Designing a minibinder against a Pseudomonas Nudix hydrolase

The surface this binder covers is built around an exposed, leucine-rich strand and the loop leading into it, with neighbouring strands and short stretches of helix at its edges. It belongs to a Nudix hydrolase domain-containing protein from Pseudomonas, and the sequence shown may be just one domain. The binder, 68 residues long, lays its second and third helices across this patch. No binder here has been made or assayed, so all structures and binding effects are predictions.

Target sequence: MSGKERRYKARATIICLRSGKVLLVRKKGGKWNFPGGTVEAGEQPVQAAARELEEETRLRCLGLLQLCSVEVGNIVHHVFTTQFDDYTEAVADNEIVACKWVRREQLDGTALTANATALMLRRLPALCAG

Starting binder: MRRSLYRELEEEFEKLFKEYPQNEKLRKVLRRSFVSFKQFFKSNGGTPTKKEVRRIIQIFKQLLAMLE

Backbone model:
Amino acid sequence: MSGKERRYKARATIICLRSGKVLLVRKKGGKWNFPGGTVEAGEQPVQAAARELEEETRLRCLGLLQLCSVEVGNIVHHVFTTQFDDYTEAVADNEIVACKWVRREQLDGTALTANATALMLRRLPALCAG
Amino acid sequence: MRRSLYRELEEEFEKLFKEYPQNEKLRKVLRRSFVSFKQFFKSNGGTPTKKEVRRIIQIFKQLLAMLE
């Protein structure tokens, strides 16, 4: 019963870059997170990444690099990165109430969700300021 | 030919891969990313257009340069 759910919950996370900034999204009453969500049955992680990005921010991308997969608790996070042009605007949609582009060096001063904090602490290359 | 666009993408990927002969970290990222990219298009029943292939390769080049 619980073993399937415990071992196979997977999420796709997208670190979206724009000229030294990363895209964050926030749900009502929540802290800031990277765009992303649950990988659904029958879906590959890269498909979930693209789908969640569009659903949450209306941004569409074709070029996703898969950086790594990391375990955080009982969840496997498949982490992708992509880049957008300087004038790209994200539009909060679905359950997202706000989007913002934050300089990578300012992430540690941002109220991040536990998941985003855990990913930031893994020192992923796309999140490092230098 | 449209069905050869996966081969065009593979050729462009190999060119990118050869640009980083000494950087094993980036080579691993490229290999992983190409596998994921093929899964994306195969699962969606589509074949990338030539314009899409060029955009994807351009994005990969920009990201690899930043990760370098």
């Amino acid at each position: 019963m619980s073993g399937k759910e415990r071992r196979y919950k997977a999420r796709a996370t997208i670190i979206c870059l724009r000229s030294g900034k990363v895209l964050l999204v926030r749900k009502k009453g929540g802290k800031w997170n990277f765009p992303g969500g649950t990988v659904e049955a029958g879906e590959q992680p890269v498909q979930a990444a693209a789908r969640e990005l569009e659903e949450e921010t209306r941004l569409r991308c074709l070029g996703l690099l898969q950086l790594c997969s990391v375990e955080v608790g009982n969840i496997v996070h498949h982490v992708f990165t992509t880049q957008f042009d300087d004038y790209t605007e994200a539009v909060a949609d679905n359950e997202i109430v706000a989007c913002k582009w934050v300089r990578r060096e300012q992430l540690d001063g941002t109220a991040l969700t536990a998941n985003a904090t855990a990913l930031m602490l893994r020192r992923l290359p796309a999140l490092c300021a230098g | 030919m449209r069905r050869s666009l996966y081969r065009e993408l593979e050729e462009e990927f190999e060119k990118l891969f050869k640009e980083y002969p000494q950087n094993e970290k980036l080579r691993k990222v490229l290999r992983r990313s190409f596998v994921s990219f093929k899964q994306f298009f195969k699962s969606n029943g589509g074949t990338p257009t030539k314009k899409e292939v060029r955009r994807i390769i351009q994005i990969f080049k920009q990201l690899l340069a930043m990760l370098e």

Each mutant is made from, and compared with, the best design so far, called the reference. Substitutions are always in the binder, and residues of the target are identified as such.

1. In the binder's third helix, F60 rests on target G63, L64 and L65, while L67, near the helix end, lies against target P125 and A126. What does F60L+L67Q do to these nonpolar contacts? Result: The mutant underperforms in silico, and the starting design remains the reference. It has no reliable modelled pose, so its contacts cannot be read. Shrinking one hydrophobic side chain or making the other polar could each be responsible.

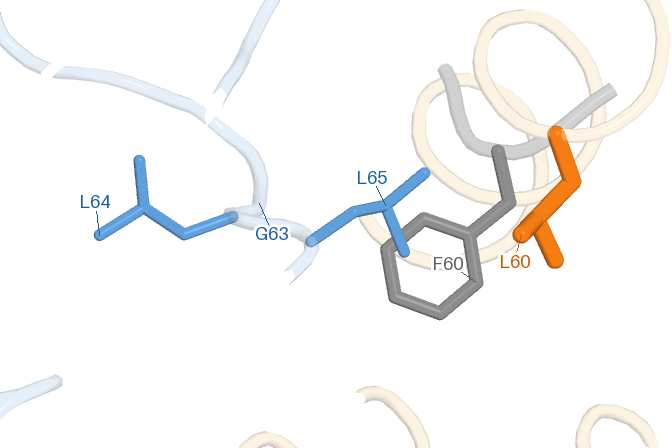
F60L beside target G63, L64 and L65, with the old side chain in gray, the new one in orange and the target's residues in blue. The close-ups each come from a single predicted structure, whose polar contacts are dashed; the text follows the consensus of the predictions, so the two can differ.

2. Along the same helix, binder E52 touches target L62, and binder L63 nestles among target L65, T81, T82 and Q83. How does E52D+L63E compare, with one acid shortened and another introduced? Result: It is inferior by the score and is dropped. The model cannot place it with confidence. Burying a carboxylate where a leucine sat is a plausible cost, although the two substitutions are not separated.

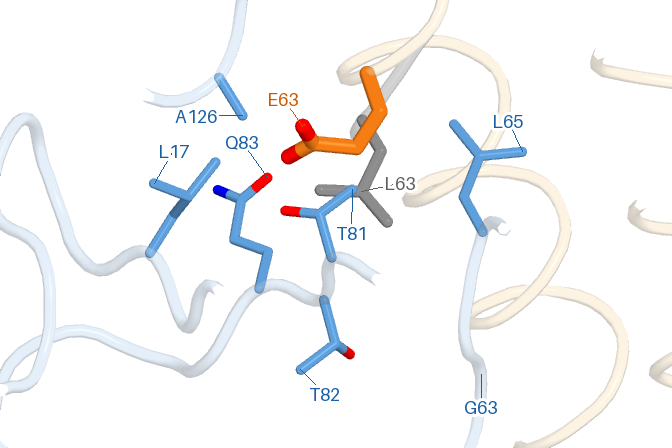
L63E with target L65, T81, T82, Q83 and nearby residues.

3. S33, in the binder's second helix, sits against target L65 and hydrogen bonds to the backbone of target Q66. What happens when S33K puts a long, charged side chain there? Result: The substitution is expected to hurt and is not kept. No dependable pose emerges. A serine that reaches the target's backbone lies very close to the strand, so lysine probably lacks room and cannot make the same short hydrogen bond.

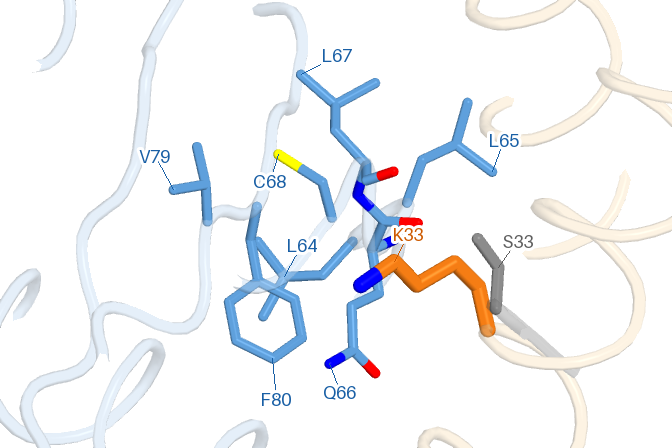
S33K laid onto the earlier design's pose, with target L65, Q66, L67 and their neighbours.

4. Binder L63 bridges target L65 and the strand carrying T81, T82 and Q83. Does L63I, which keeps the size but moves the branch point, make a difference? Result: The two are about level by the score, and leucine stays. Isoleucine reaches the same target residues, which suggests that this site accepts either shape of medium-sized aliphatic side chain.

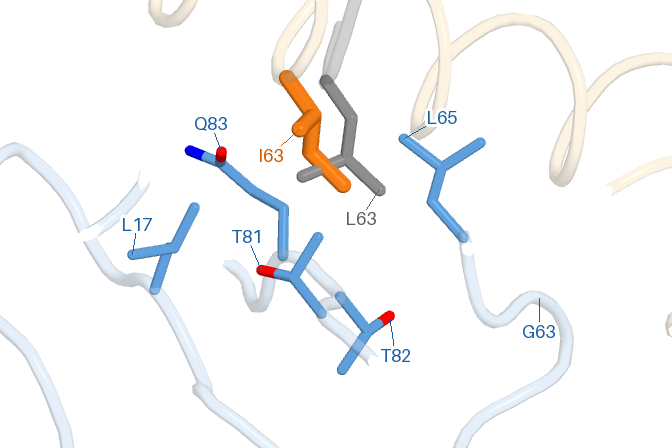
L63I with target L65, T81, T82, Q83 and nearby residues.

5. F40, toward the end of the binder's second helix, leans on V46 and Q47 in a helix of the target. How does F40L fare, trading the ring for a smaller branched chain? Result: It outperforms the starting design in silico and becomes the reference. L40 keeps those contacts and also reaches target A50, while binder S43 now touches target Q47. The likely explanation is that leucine lets the two helices settle together more closely.

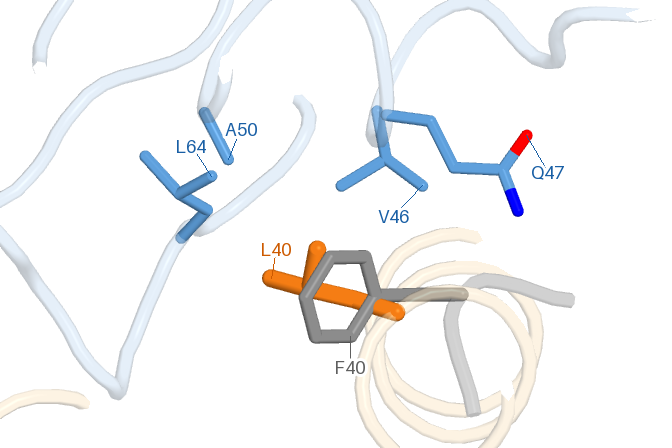
F40L beside target V46, Q47, A50 and L64.

6. Binder R32 lies along target Q66 and hydrogen bonds to the backbone of target Q66 and L67. Binder I56, in the third helix, touches target L62. What is the effect of R32N+I56L? Result: This mutant is far inferior by the score and is discarded. N32 makes no lasting contact with the target, whereas L56 still meets target L62. Binder S36 loses its hydrogen bond to target Q66, and binder Q62 gains one to target Q83. Asparagine seems too short to reach the strand, but I56L may share the cost.

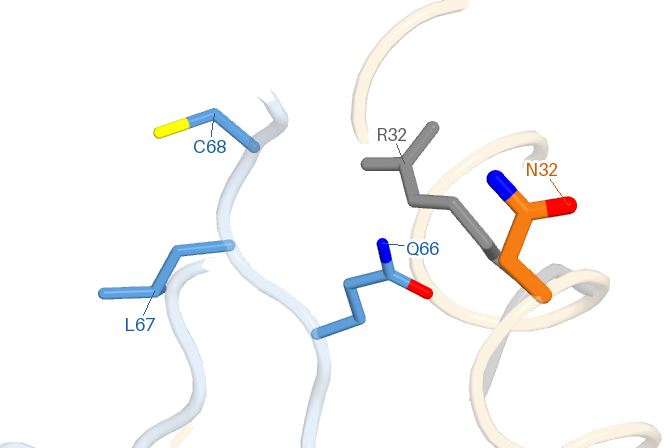
R32N beside target Q66, L67 and C68.

7. The ring of binder F60 covers target G63, L64 and L65. What comes of adding a hydroxyl to it with F60Y? Result: Tyrosine is expected to hurt, so the reference is unchanged. Y60 hydrogen bonds to the backbone of target L64 and still touches target L64 and L65, but it leaves target G63. The new bond apparently does not repay the cost of fitting a larger, more polar group into this space.

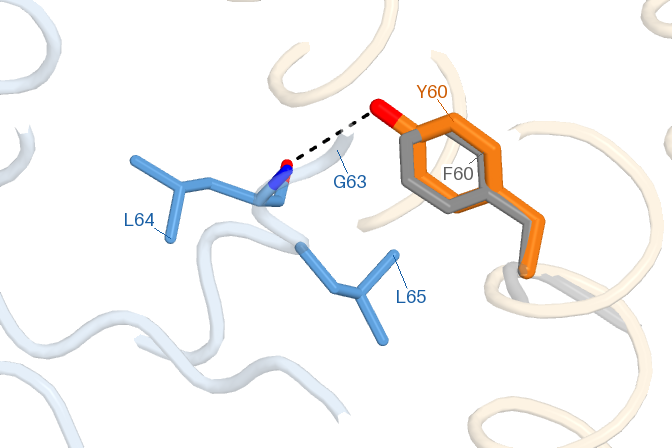
F60Y beside target G63, L64 and L65.

8. Binder I56 meets L62 in the target's loop. How does this spot respond to the aromatic side chain of I56Y? Result: The mutant underperforms by a wide margin in silico and is set aside. Y56 touches target G63 instead of L62. Elsewhere, binder F60 loses target G63 and L64, and binder L40 loses target A50. Losses this widespread suggest that the ring props the binder away from the surface.

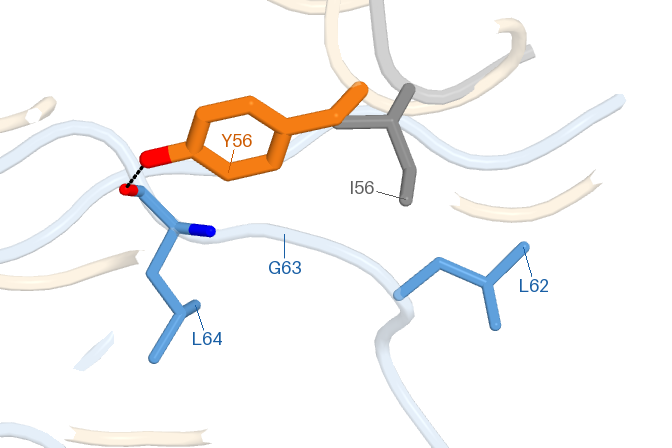
I56Y beside target L62, G63 and L64.

9. Binder S33 contacts target L65 and the backbone of target Q66, and binder F60 spans target G63 to L65. What if S33W+F60M makes the first much larger and the second more flexible? Result: The pair is expected to hurt badly and is not carried forward. Its placement on the target is uncertain. Tryptophan may crowd the strand, as lysine seemed to at position 33, though the part played by methionine is unknown.

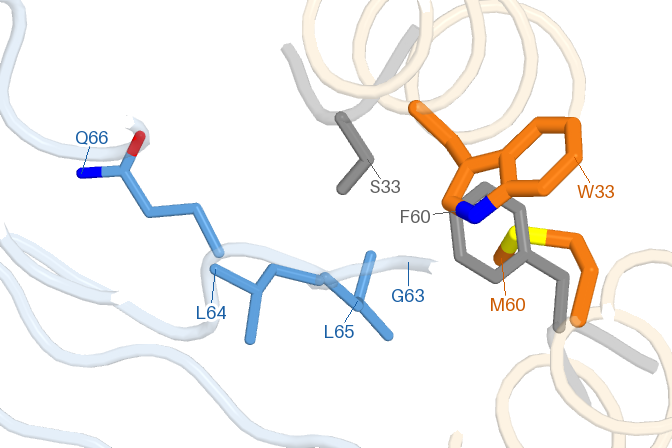
S33W+F60M with target G63, L64, L65 and Q66.

10. S33W+F60S alters the same binder positions, the serine against target L65 and Q66 and the phenylalanine over target G63 to L65. How does tryptophan fare with a small, polar residue at position 60? Result: By the score, this mutant is also far inferior, and the reference stands. Again there is no trustworthy pose. S33W is the common suspect, but it is not tried alone, and neither mutant shows what the change at position 60 would do by itself.

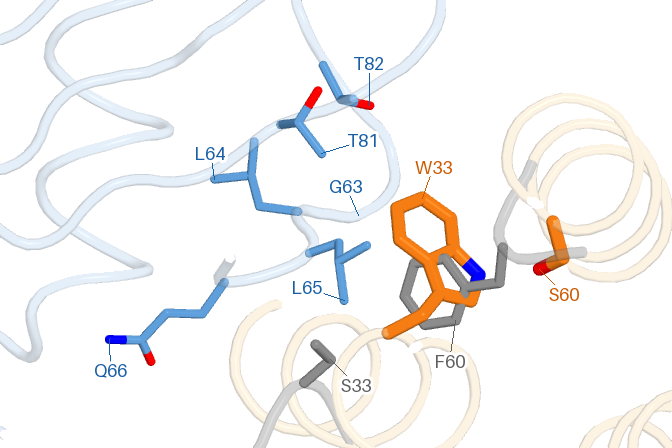
S33W+F60S with target G63 to Q66, T81 and T82.

11. Binder I56 offers a compact, nonpolar surface to target L62. What follows when I56K makes it longer and positively charged? Result: Lysine underperforms heavily in silico and is rejected. The model finds no convincing way to seat the binder. A reasonable inference is that the charge is poorly accommodated against this nonpolar part of the loop, where the bulk of tyrosine is also penalized.

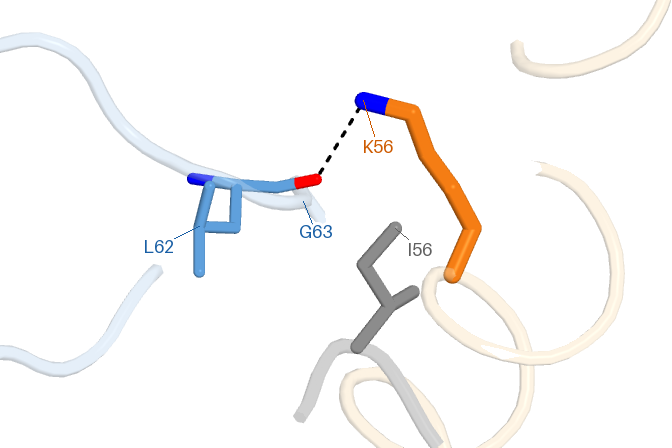
I56K beside target L62 and G63.

12. Near the binder's C terminus, M66 touches L17 on a strand of the target. How does the imidazole ring of M66H compare? Result: Histidine is inferior by the score, and methionine is retained. H66 still touches target L17, so the contacts alone do not explain the difference. A flexible, nonpolar chain may simply cover leucine better than a rigid, polar ring.

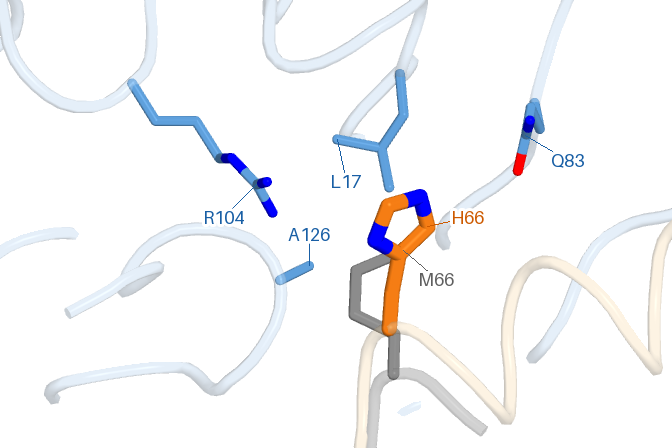
M66H with target L17, Q83, R104 and A126.

13. Binder I59 only grazes target G63, T82 and Q83, while binder L67 now rests on target L67 and P125. What do the hydrophobic exchanges of I59L+L67M bring? Result: The mutant performs much like the reference in silico and is not adopted. L59 sits more firmly on target G63 and Q83, and M67 keeps the leucine's partners. Hydrogen bonds appear from the backbone of binder Q39 to target Q47, and from binder Q62 to target Q83. However, binder R55 loses a salt bridge to target D85, and binder F60 leaves target G63. The gains and losses may cancel.

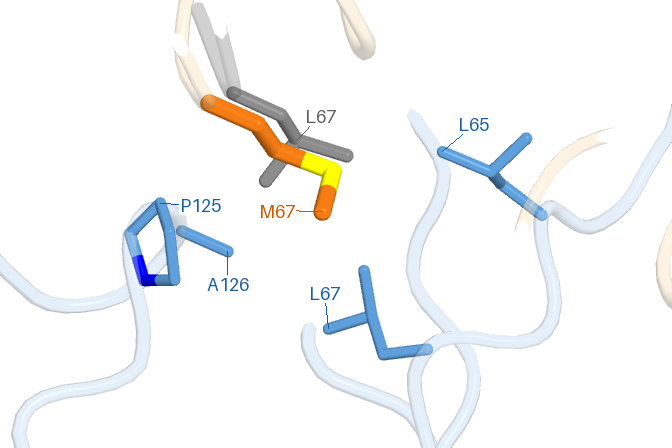
L67M with target L65, L67, P125 and A126.

14. V53 lies in the binder's third helix and makes no sustained contact with the target. What does enlarging it with V53F do? Result: The substitution is expected to help, and it joins F40L in the new reference. F53 does not engage the target either, but the backbone of binder Q39 gains a hydrogen bond to target Q47. That bond also appears in the previous mutant without a net benefit, so it is an incomplete explanation. The ring may improve packing within the binder.

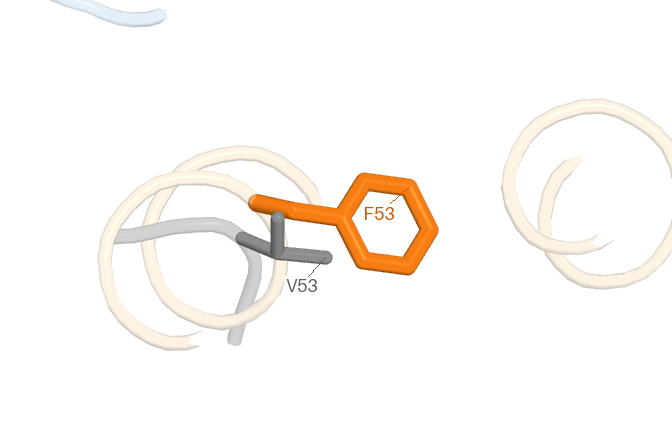
V53F, with no target residue close enough to be drawn.

15. S36, midway along the binder's second helix, touches target V46 and hydrogen bonds to target Q66. What is the consequence of removing its hydroxyl with S36A? Result: The score is essentially unchanged, so the reference keeps serine. A36 holds the contact with target V46 without the hydrogen bond. Either that bond is worth little, or alanine's preference for helices and its nonpolar surface make up for it.

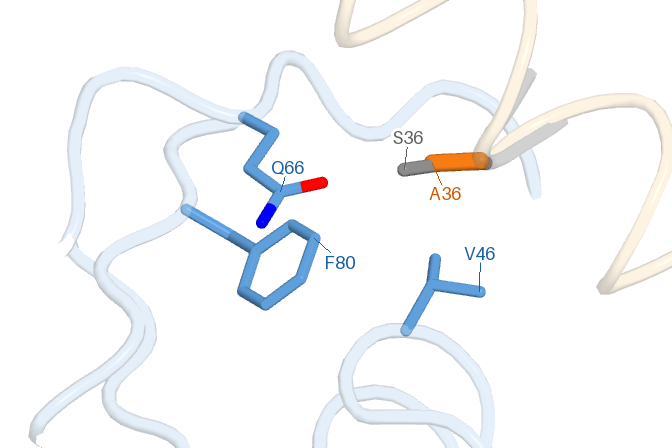
S36A beside target V46, Q66 and F80.

16. S36A+F60A removes the same hydroxyl, beside target V46 and Q66, together with the ring that covers target G63, L64 and L65. How does the binder do with alanine at both positions? Result: It is superior by the score, and both substitutions enter the reference. A36 stays on target V46, while A60 only brushes target L65. Binder F37 now reaches target G63, and binder R32 lies against target L67 and C68, giving up its hydrogen bond to the backbone of target Q66. Because S36A alone changes little, the gain points to F60A, by itself or in concert with it. Removing the ring may let neighbouring side chains settle onto the target.

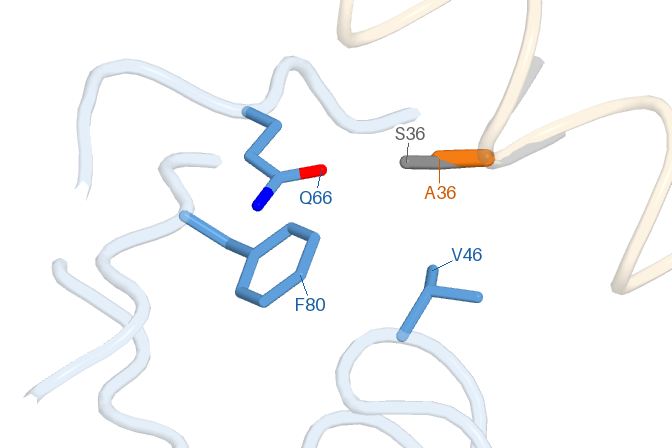
S36A, from the double mutant, with target V46, Q66 and F80.

17. In the current reference, binder I56 contacts both L62 and G63 of the target. How does its isomer perform when I56L is made alone? Result: Leucine underperforms in silico, so isoleucine stays. L56 touches the same residues, but binder L63 loses its contact with target L64. Since tyrosine and lysine also lower the ranking, this position appears to be selective for shape as well as hydrophobicity. I56L may therefore have contributed to the earlier loss with R32N.

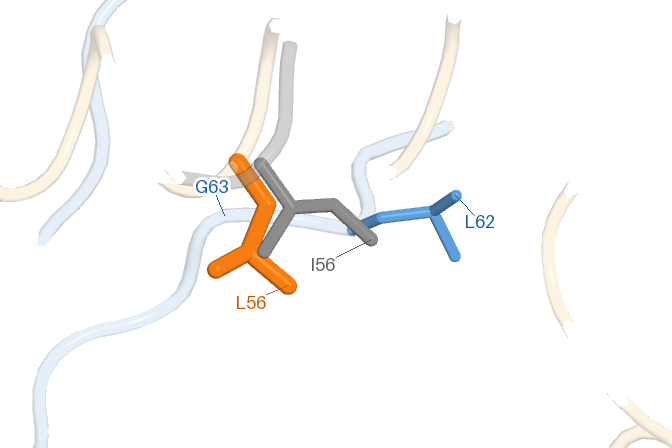
I56L beside target L62 and G63.

18. V29, early in the binder's second helix, sits against target L65 and L67. What does V29F do when it presents a larger hydrophobic surface to these leucines? Result: It is expected to hurt severely and is left out. The mutant has no well-defined pose on the target. Valine probably fills the available gap already, so that a ring would push the helix off the strand.

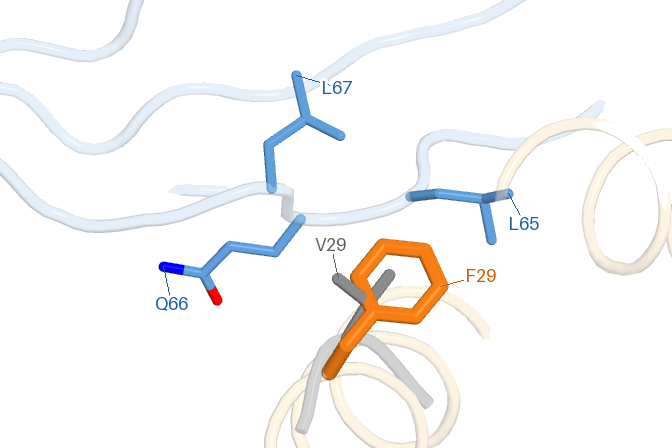
V29F beside target L65, Q66 and L67.

19. R55, in the binder's third helix, lies against target L62. Does it matter if R55K supplies the positive charge through lysine? Result: Neither version clearly outperforms the other in silico, and arginine is kept. K55 also touches target L62, which suggests that the aliphatic stem common to both side chains is enough for this contact.

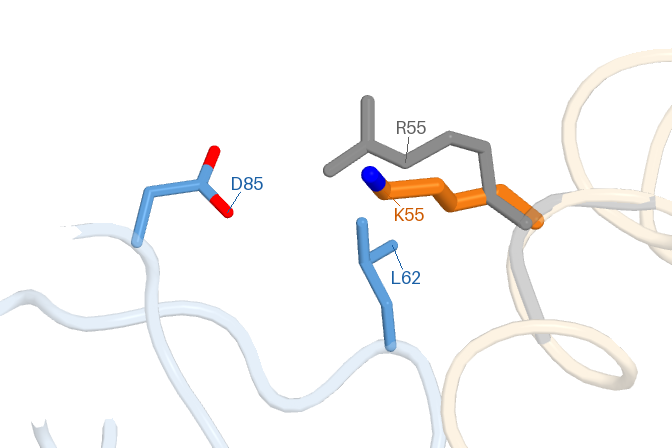
R55K with target L62 and D85.

The best design overall is mutant 16, which carries S36A+F40L+V53F+F60A. It is far superior to the starting design by the score, and its interface is predicted with confidence.

Final binder: MRRSLYRELEEEFEKLFKEYPQNEKLRKVLRRSFVAFKQLFKSNGGTPTKKEFRRIIQIAKQLLAMLE

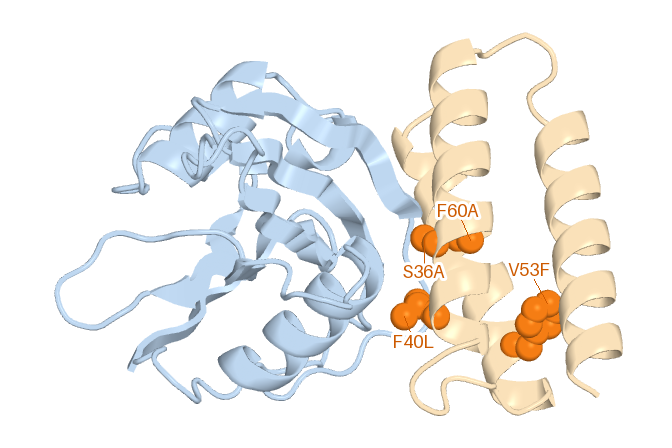
The final complex, with the target in pale blue, the binder in pale orange and the side chains that differ from the start as orange spheres.

The predictions favor a close, largely nonpolar fit over target L62 to C68, with target L65 at the centre. On the binder's second helix, they favor compact residues facing the strand: valine at 29, and serine at 33, where it hydrogen bonds to the backbone of target Q66. Arginine at 32 has the reach to bond to the backbone of target L67. Against target V46, position 36 takes serine or alanine, and leucine is preferred to phenylalanine at 40. Binder F37 covers target G63 and L64, while binder Q39 and S43 hydrogen bond to target Q44 and Q47 at the rim.

On the third helix, the predictions favor isoleucine at 56 against target L62 and G63, leucine or isoleucine at 63 between target L65 and T81 to Q83, and methionine over histidine at 66 against target L17. Binder I59, L64 and L67 complete the nonpolar face, and position 55 accepts arginine or lysine. Alanine at 60 is favored in combination with A36, as is phenylalanine at 53, away from the target.

The predictions argue against a large ring at binder position 29, lysine at 33, tyrosine at 60, and leucine, tyrosine or lysine at 56. Tryptophan at 33, asparagine at 32, glutamate at 63 and glutamine at 67 are also suspect, although each appears only alongside another substitution. On this surface, extra bulk or an extra hydrogen bond seems to count for less than letting both helices lie close to the target.